A nanobody against a DUF551 domain-containing protein

The starting design is a 118-residue nanobody that sits across two loops and the adjoining strands of its target, a DUF551 domain-containing protein from Bacillota. All structures and binding effects here come from computational prediction, not measurement.

Target sequence: MSGEMMQFPNNMKQFLDKYSFLDKERIYTNGSLLIPTFRAEQALEHYVPKWNSINNGLPCMELVYESSFNNNYESKNVLIQTKRDEIYSAYCVKTVYKDMKFKEKINWYTHGTGGRKMKVMSKIVAWMPLPELYTGE

Starting design: QVQLVESGGGLVQAGGSLRLSCAASGSTIGNQNMGWYRQAPGKERELVAAIIVSVGEIYYADSVKGRFTISRDNAKNTVYLQMNSLKPEDTAVYYCAAANDVRRNEYWGQGTQVTVSS

Predicted starting complex, target first:
């Protein structure tokens, strides 16, 4: 090991293809592919998305609107789970008020038909990143 | 293309009252944050009062609380600032501002002078 950082392939299939090997030592399994346990653990941590509790943080957000009254920050779309166990795509908006002693407000929105934003009225308990886009094969 | 036009400013004796109006055209104000700012010579512009629709709250600066009242008349598309018990320290140019979080824009009036003589 030369001390270079571990780089992860773009997807789990490529990772498994890279680190699998034939088990020449197994007498009764001809041509079986194996993977070391620590590589399996790396793949699970890196490629399998996990639910993030809302209490542990919000998705990353970018400033999208400034005014004299407030700044608004928005996240990318993520999957959310509501306290009613509904799961769907939404994005988070944080509103930071200027000079007004109001608390920051966190709201979640989904896109309805035609792209109009619709406020999520249920309480959010968890979120996770959306999967990568489907590429066909 | 929202236009905001302030009116109602002028000269008034300390202890007196004025009512500022901010008439909006080009869009309705019902879903907009609306506020009054003021700027005295040599000082930074400060927020005096605001109606913030996203929280359903009204804000007043501590220096005007209890003396000034902001209100809105949606039928006339106008926001008001009722200023009572005026003090010389209230002397400033008063500006109306509107911001729409959905359309991501902000508009300002050209200001109206309020002068409170002692």

Numbering is sequential along each chain, not by an antibody scheme. On the first loop, target F69 lies among binder N33, Y37, A50, I52, A97 and A99. The binder's CDR2 meets the second loop around target Y97, M100 and F102, while CDR3 reaches target Y65, N70 and E74. Every replacement is made in the binder, and each candidate is compared with the parent sequence, the best design so far.

1. Q: Does N33→Y + G35→S + A98→G + N105→R leave binding unchanged? A: No, predicted binding drops sharply. Binder N33 originally touches target F69 and hydrogen-bonds to target N70, binder G35 and A98 graze that ring, and binder N105 bonds through its backbone to target Y65. Tyrosine and serine may crowd the ring, but no reliable pose emerges to confirm this.

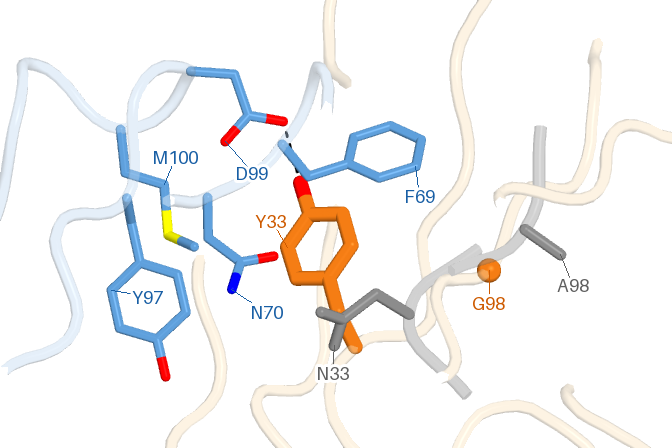
N33→Y and A98→G near target F69 and N70, with old side chains gray, new ones orange and target residues blue. Only one of the repeated predictions is pictured each time, with dashes for its possible hydrogen bonds; only those that persist from model to model count as bonds in the text.

2. Q: Is I52→M + A97→W positive, negative or null for affinity? A: Strongly negative, by prediction. Binder I52 spans target F69, Y97, M100 and F102, and binder A97 also meets target F69. The candidate cannot be placed confidently, perhaps because tryptophan needs far more room than alanine.

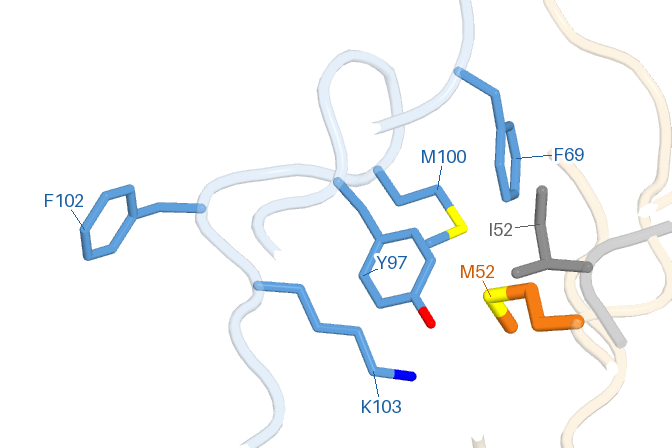
I52→M among target F69, Y97, M100 and F102.

3. Q: Does I52→R + A97→Q weaken or strengthen association with the target? A: It weakens the modelled association. The new contacts are uncertain, but a charge and a polar amide probably suit the greasy surface around target F69 and M100 less well than the original hydrocarbon side chains.

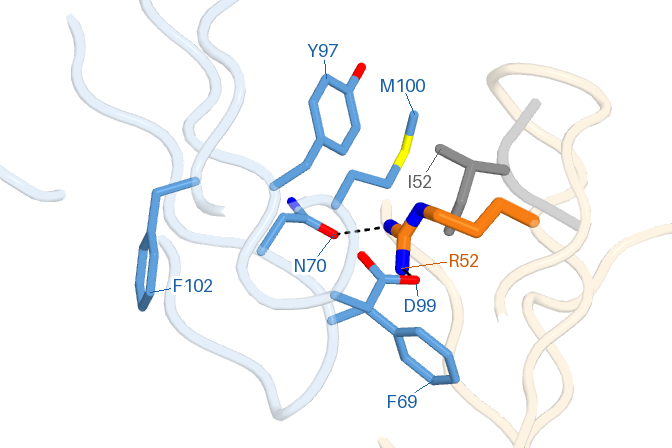
I52→R beside target F69, Y97, M100 and F102.

4. Q: Does G35→S + A97→D compromise recognition of the target? A: Yes, predicted recognition suffers badly. Both small parent residues border target F69. Burying aspartate against a nonpolar ring would be costly, though without a dependable pose serine remains a suspect too.

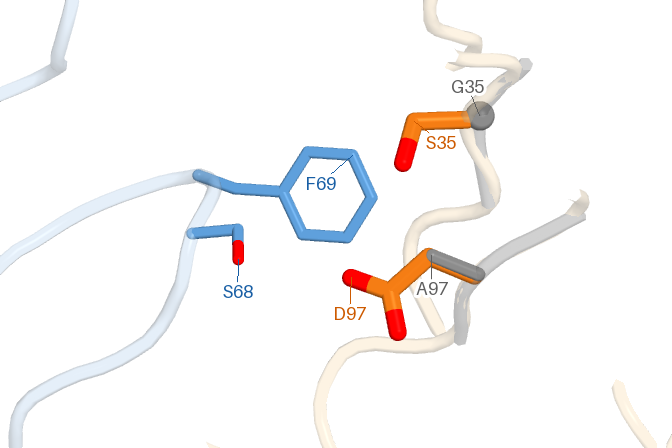
A97→D and G35→S laid onto the parent's pose, beside target S68 and F69.

5. Q: What is the call on M34→V + I52→V + V55→I + A99→N: keep, cut or indifferent? A: Keep; predicted binding improves. Binder N99 retains contact with target F69 and now rests against and hydrogen-bonds to target Y65. Binder V52 releases target F69 but holds Y97, M100 and F102, while binder I55 keeps target Y97 and F102 and loses K105. Binder position 34 stays marginal. Elsewhere, binder L47 and Y59 gain contact with target D99 and F102 respectively, and binder N33 loses its bond to target N70. The new amide plausibly helps, although its effect is not isolated. This becomes the parent sequence.

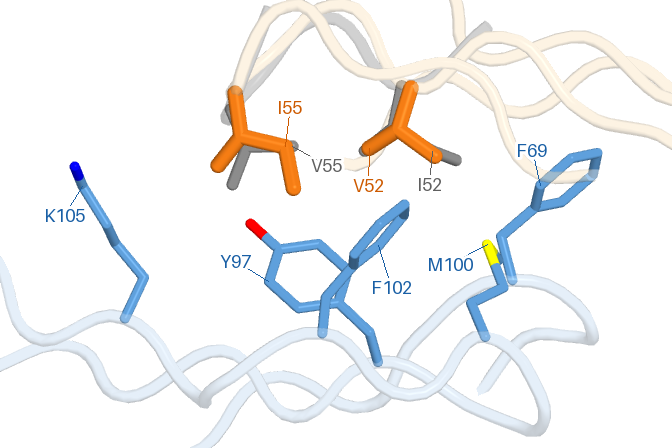
I52→V and V55→I with target F69, Y97, M100, F102 and K105.

6. Q: Does G35→H + A50→V + V52→M + N105→I leave binding unchanged? A: No, computed binding falls steeply. Binder G35 and A50 only skim target F69, binder V52 lies against the second loop, and binder N105 makes a backbone bond to target Y65. Added bulk may keep the loops from seating, though the resulting arrangement is unresolved.

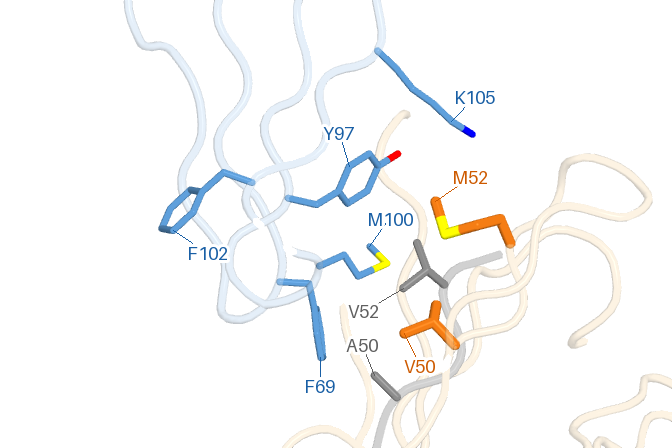
V52→M and A50→V near target F69, Y97, M100 and F102.

7. Q: How does Y59→S + N105→R rate for affinity: positive, negative or null? A: Strongly negative in the prediction, with no trustworthy pose. Binder Y59 hydrogen-bonds to the backbone of target D99 and covers target M100 and F102. Serine is probably too short for either job, whereas arginine could in principle keep the backbone bond at binder position 105.

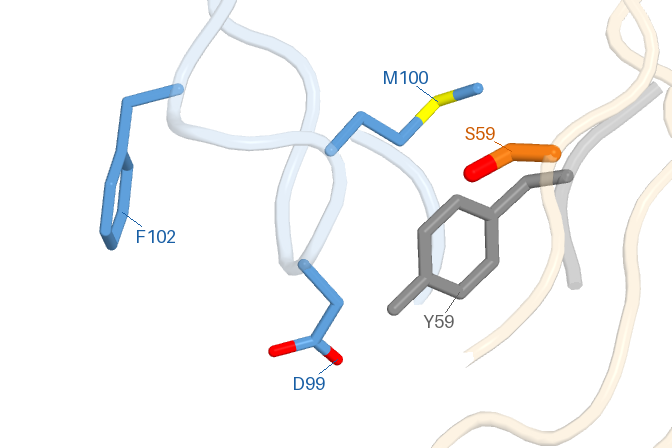
Y59→S beside target D99, M100 and F102.

8. Q: Does N33→V + G35→S weaken or strengthen the association? A: It is predicted to weaken it greatly. Both positions flank target F69 in the parent sequence, and their new contacts cannot be established. Branched valine may fit poorly, or serine may take up space that glycine leaves free.

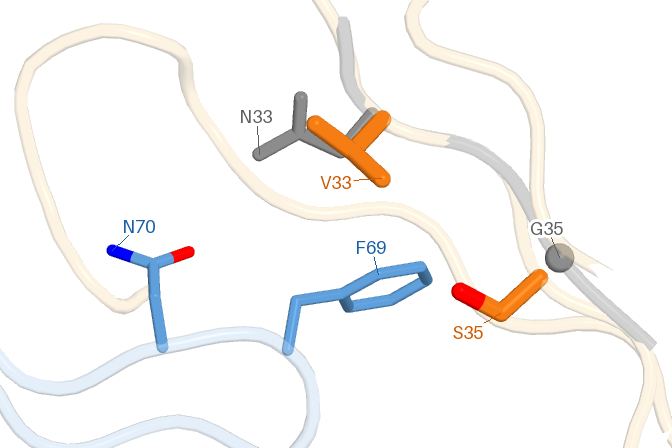
N33→V and G35→S superimposed on the parent's pose, near target F69 and N70.

9. Q: Does V34→M + D101→N compromise recognition? A: Yes, modelled recognition declines. Binder position 34 still just brushes target F69, while binder N101 preserves the hydrogen bond to target N70 and adds contact with target Y65. These contacts do not explain the loss.

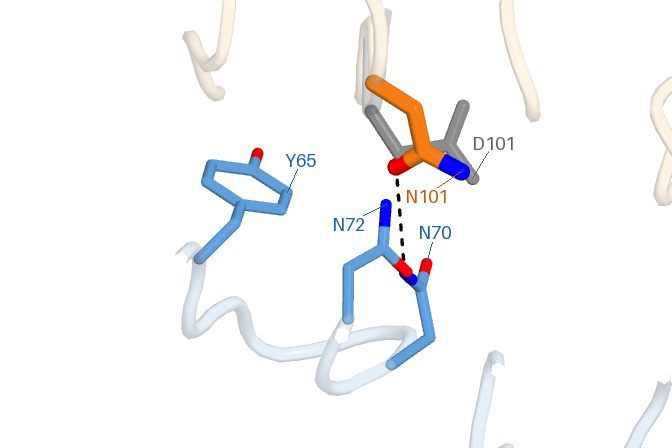
D101→N with target Y65, N70 and N72.

10. Q: Keep, cut or indifferent for A50→M + R104→M? A: Cut; expected binding worsens. Binder M104 keeps target V64 and Y65 and touches N72 and E74, but cannot form arginine's salt bridge to that glutamate. Binder M50 meets target F69 more fully than alanine does. Meanwhile, binder L47 loses target M100, and binder I55 and E57 lose target F102. The losses seem to outweigh a new salt bridge from binder E57 to target K103 and a hydrogen bond from binder N99 to target S67.

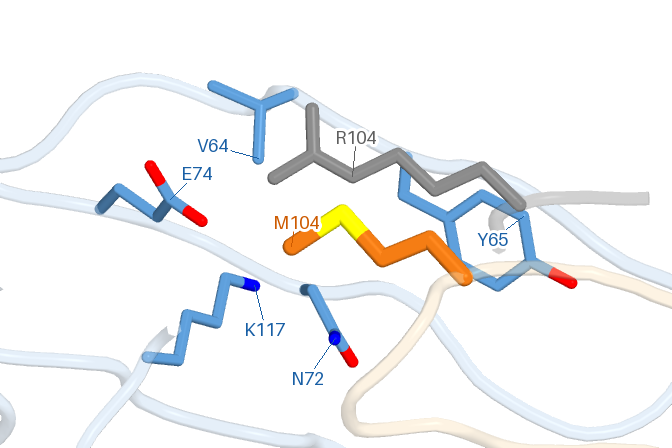
R104→M beside target V64, Y65, N72 and E74.

11. Q: Does N33→D + S54→L leave binding unchanged? A: No, predicted binding goes up. Binder position 54 trades a hydrogen bond to target Y97 for contact with target T95 and K105, whose methyl and methylene groups may suit leucine. Binder position 33 stays against target F69, binder A50 settles onto target M100, and binder N99 gains a hydrogen bond to target N70. Either replacement could be responsible, and both enter the parent sequence.

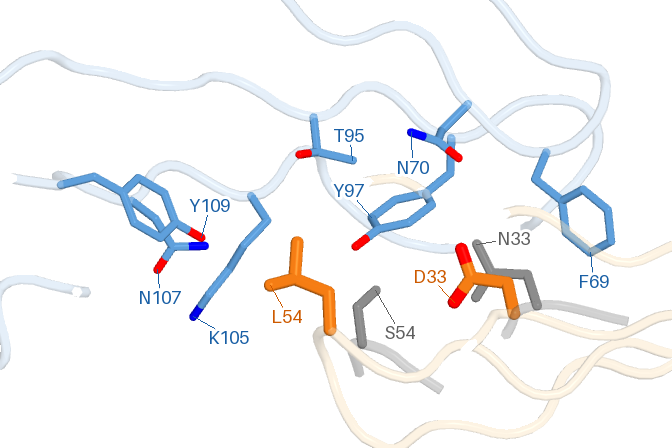
S54→L and N33→D with target F69, N70, T95, Y97 and K105.

12. Q: Is D33→S + I55→T + E57→D + N99→D positive, negative or null for affinity? A: Heavily negative, as computed, and the pose is uncertain. In the parent sequence, binder D33 touches target F69, binder I55 and E57 meet target F102, and binder N99 bonds to target Y65 and N70. Aspartate lacks asparagine's side-chain hydrogen-bond donor, and the smaller CDR2 residues may cover the second loop less well.

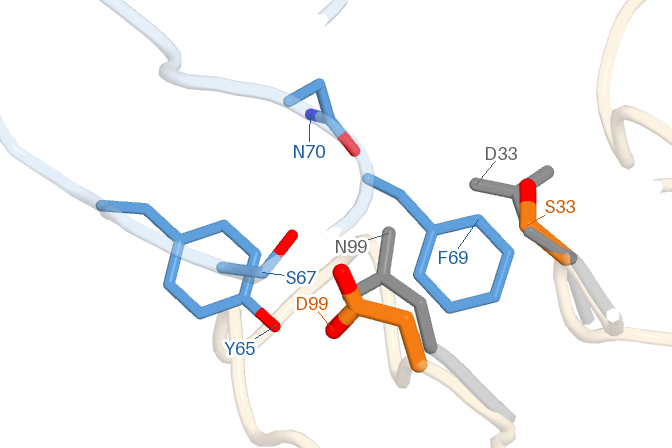
N99→D and D33→S laid onto the parent's pose, near target Y65, S67, F69 and N70.

13. Q: Does D33→I + A97→W weaken or strengthen the association? A: It severely weakens the predicted association. Both parent residues touch target F69, and no convincing complex forms once they change. Extra hydrophobic bulk probably has no room here.

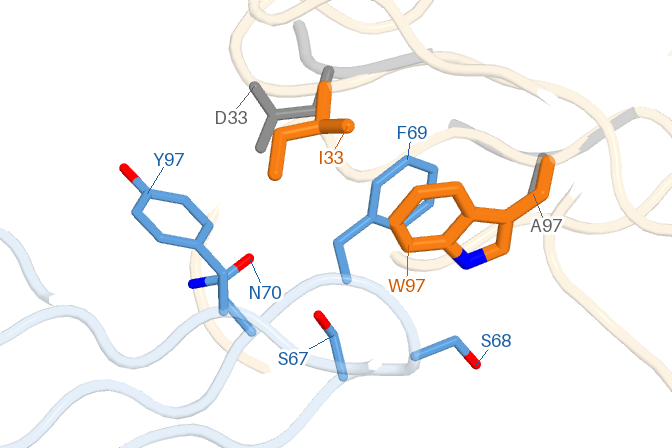
D33→I and A97→W overlaid on the parent's pose, around target S68, F69 and N70.

14. Q: Does D101→N + V102→D compromise recognition? A: No, modelled recognition improves. Binder V102 has no steady partner, whereas D102 forms a salt bridge with target K117. Binder N101 keeps the hydrogen bond to target N70 and adds one to N72. Since D101→N also appears in the weaker candidate 9, the charge pair is the likelier benefit, though the backgrounds differ. Both replacements are carried forward.

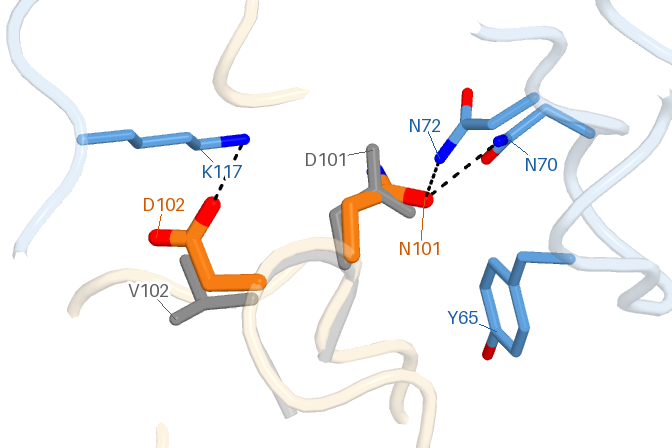
D101→N and V102→D with target Y65, N70, N72 and K117.

15. Q: What is the call on D33→N + I58→Y + Y59→W + A98→L: keep, cut or indifferent? A: Cut; computed binding is far worse. Binder D33 and A98 border target F69, binder I58 grazes target F102, and binder Y59 bonds to the backbone of target D99. The new geometry is unclear, but losing tyrosine's hydroxyl while enlarging side chains could unsettle both loops.

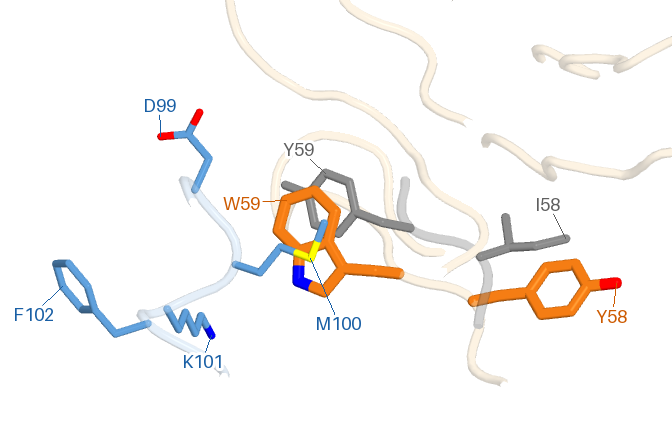
Y59→W and I58→Y beside target D99, M100, K101 and F102.

16. Q: Does L54→F + I58→V + Y59→I + N101→F leave binding unchanged? A: No, predicted binding drops a long way, leaving no dependable pose. Isoleucine cannot reproduce binder Y59's bond to target D99, nor phenylalanine binder N101's bonds to target N70 and N72. Those losses may matter more than trimming peripheral binder I58 or putting a ring against target T95 and K105.

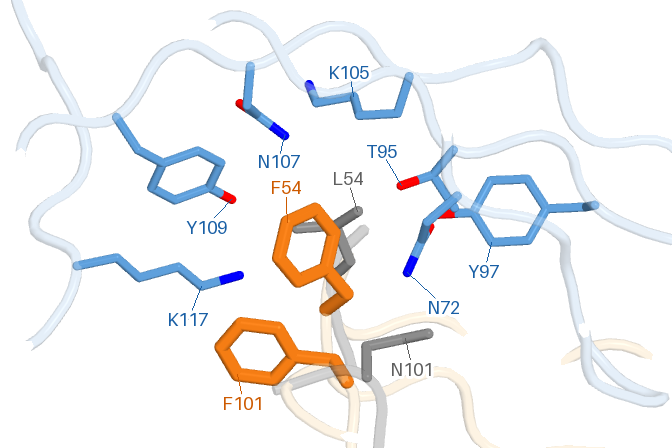
L54→F and N101→F laid onto the parent's pose, near target N72, T95, K105 and K117.

17. Q: How does I58→L + N105→K rate for affinity: positive, negative or null? A: Null, most likely; the prediction hardly moves. Binder position 58 still skims target F102, and binder K105 preserves the backbone bond to target Y65, which needs no particular side-chain group. The parent sequence stays.

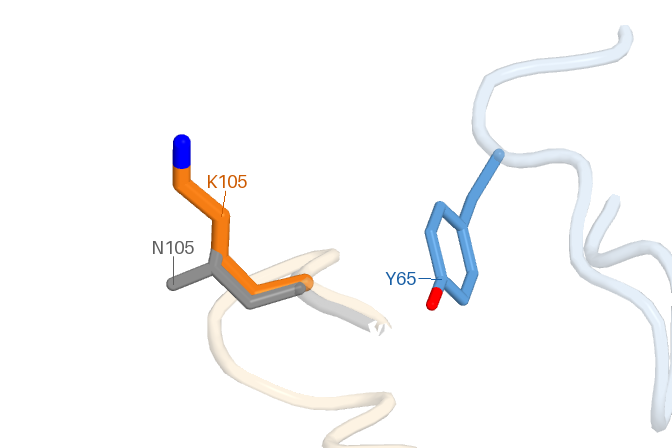
N105→K beside target Y65.

18. Q: Does D33→Q + G35→R + A97→S + R104→G weaken or strengthen the association? A: It greatly weakens the modelled association. The first three positions surround target F69, where arginine probably cannot fit. Glycine at binder position 104 also removes the side chain that meets target V64 and Y65 and pairs with E74. No clear pose is available to separate these causes.

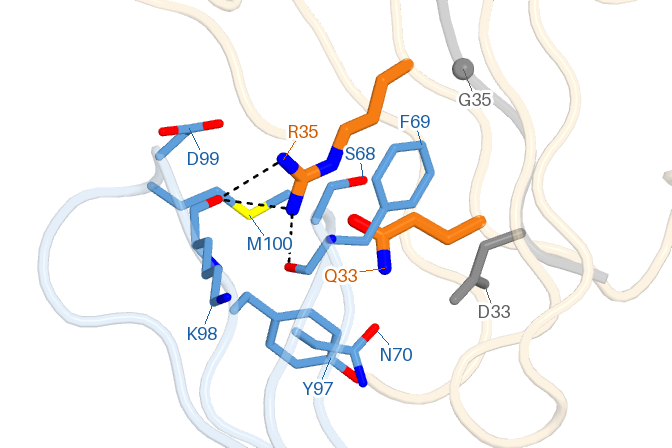
G35→R and D33→Q near target S68, F69, N70 and Y97.

The best design is candidate 14, which is predicted to bind far better than the start and carries N33→D + M34→V + I52→V + S54→L + V55→I + A99→N + D101→N + V102→D.

Final sequence: QVQLVESGGGLVQAGGSLRLSCAASGSTIGNQDVGWYRQAPGKERELVAAIVVLIGEIYYADSVKGRFTISRDNAKNTVYLQMNSLKPEDTAVYYCAANNNDRRNEYWGQGTQVTVSS

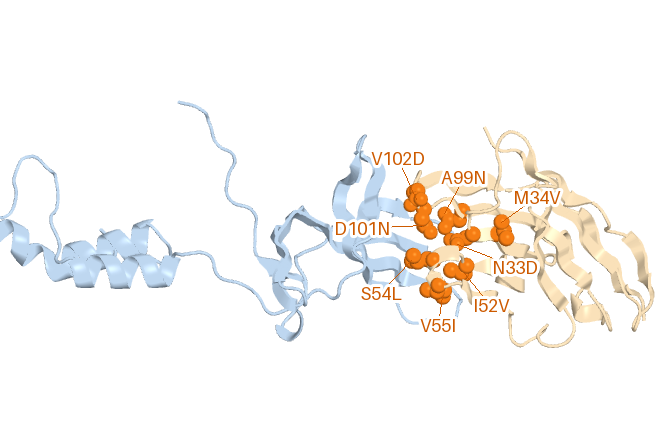
The whole final complex, with the target pale blue, the binder pale orange and side chains that differ from the start as orange spheres.

Because replacements come in groups, preferences at single positions are inferences. Around target F69, the predictions favor leaving room: small binder G35, A50 and A97, with aspartate or asparagine at binder position 33. Binder Y37 and E106, never varied, hydrogen-bond to neighboring target S68.

Over the second loop and its strands, they favor aliphatic binder V52, L54 and I55, with binder Y59 supplying both a ring and a hydrogen bond. In CDR3 they favor amides at binder positions 99 and 101 for target Y65, N70 and N72, an acid at binder 102 for target K117, and arginine at binder 104 for target E74. They disfavor crowding target F69, putting polar groups at binder 35 or 97, and giving up binder Y59 or R104.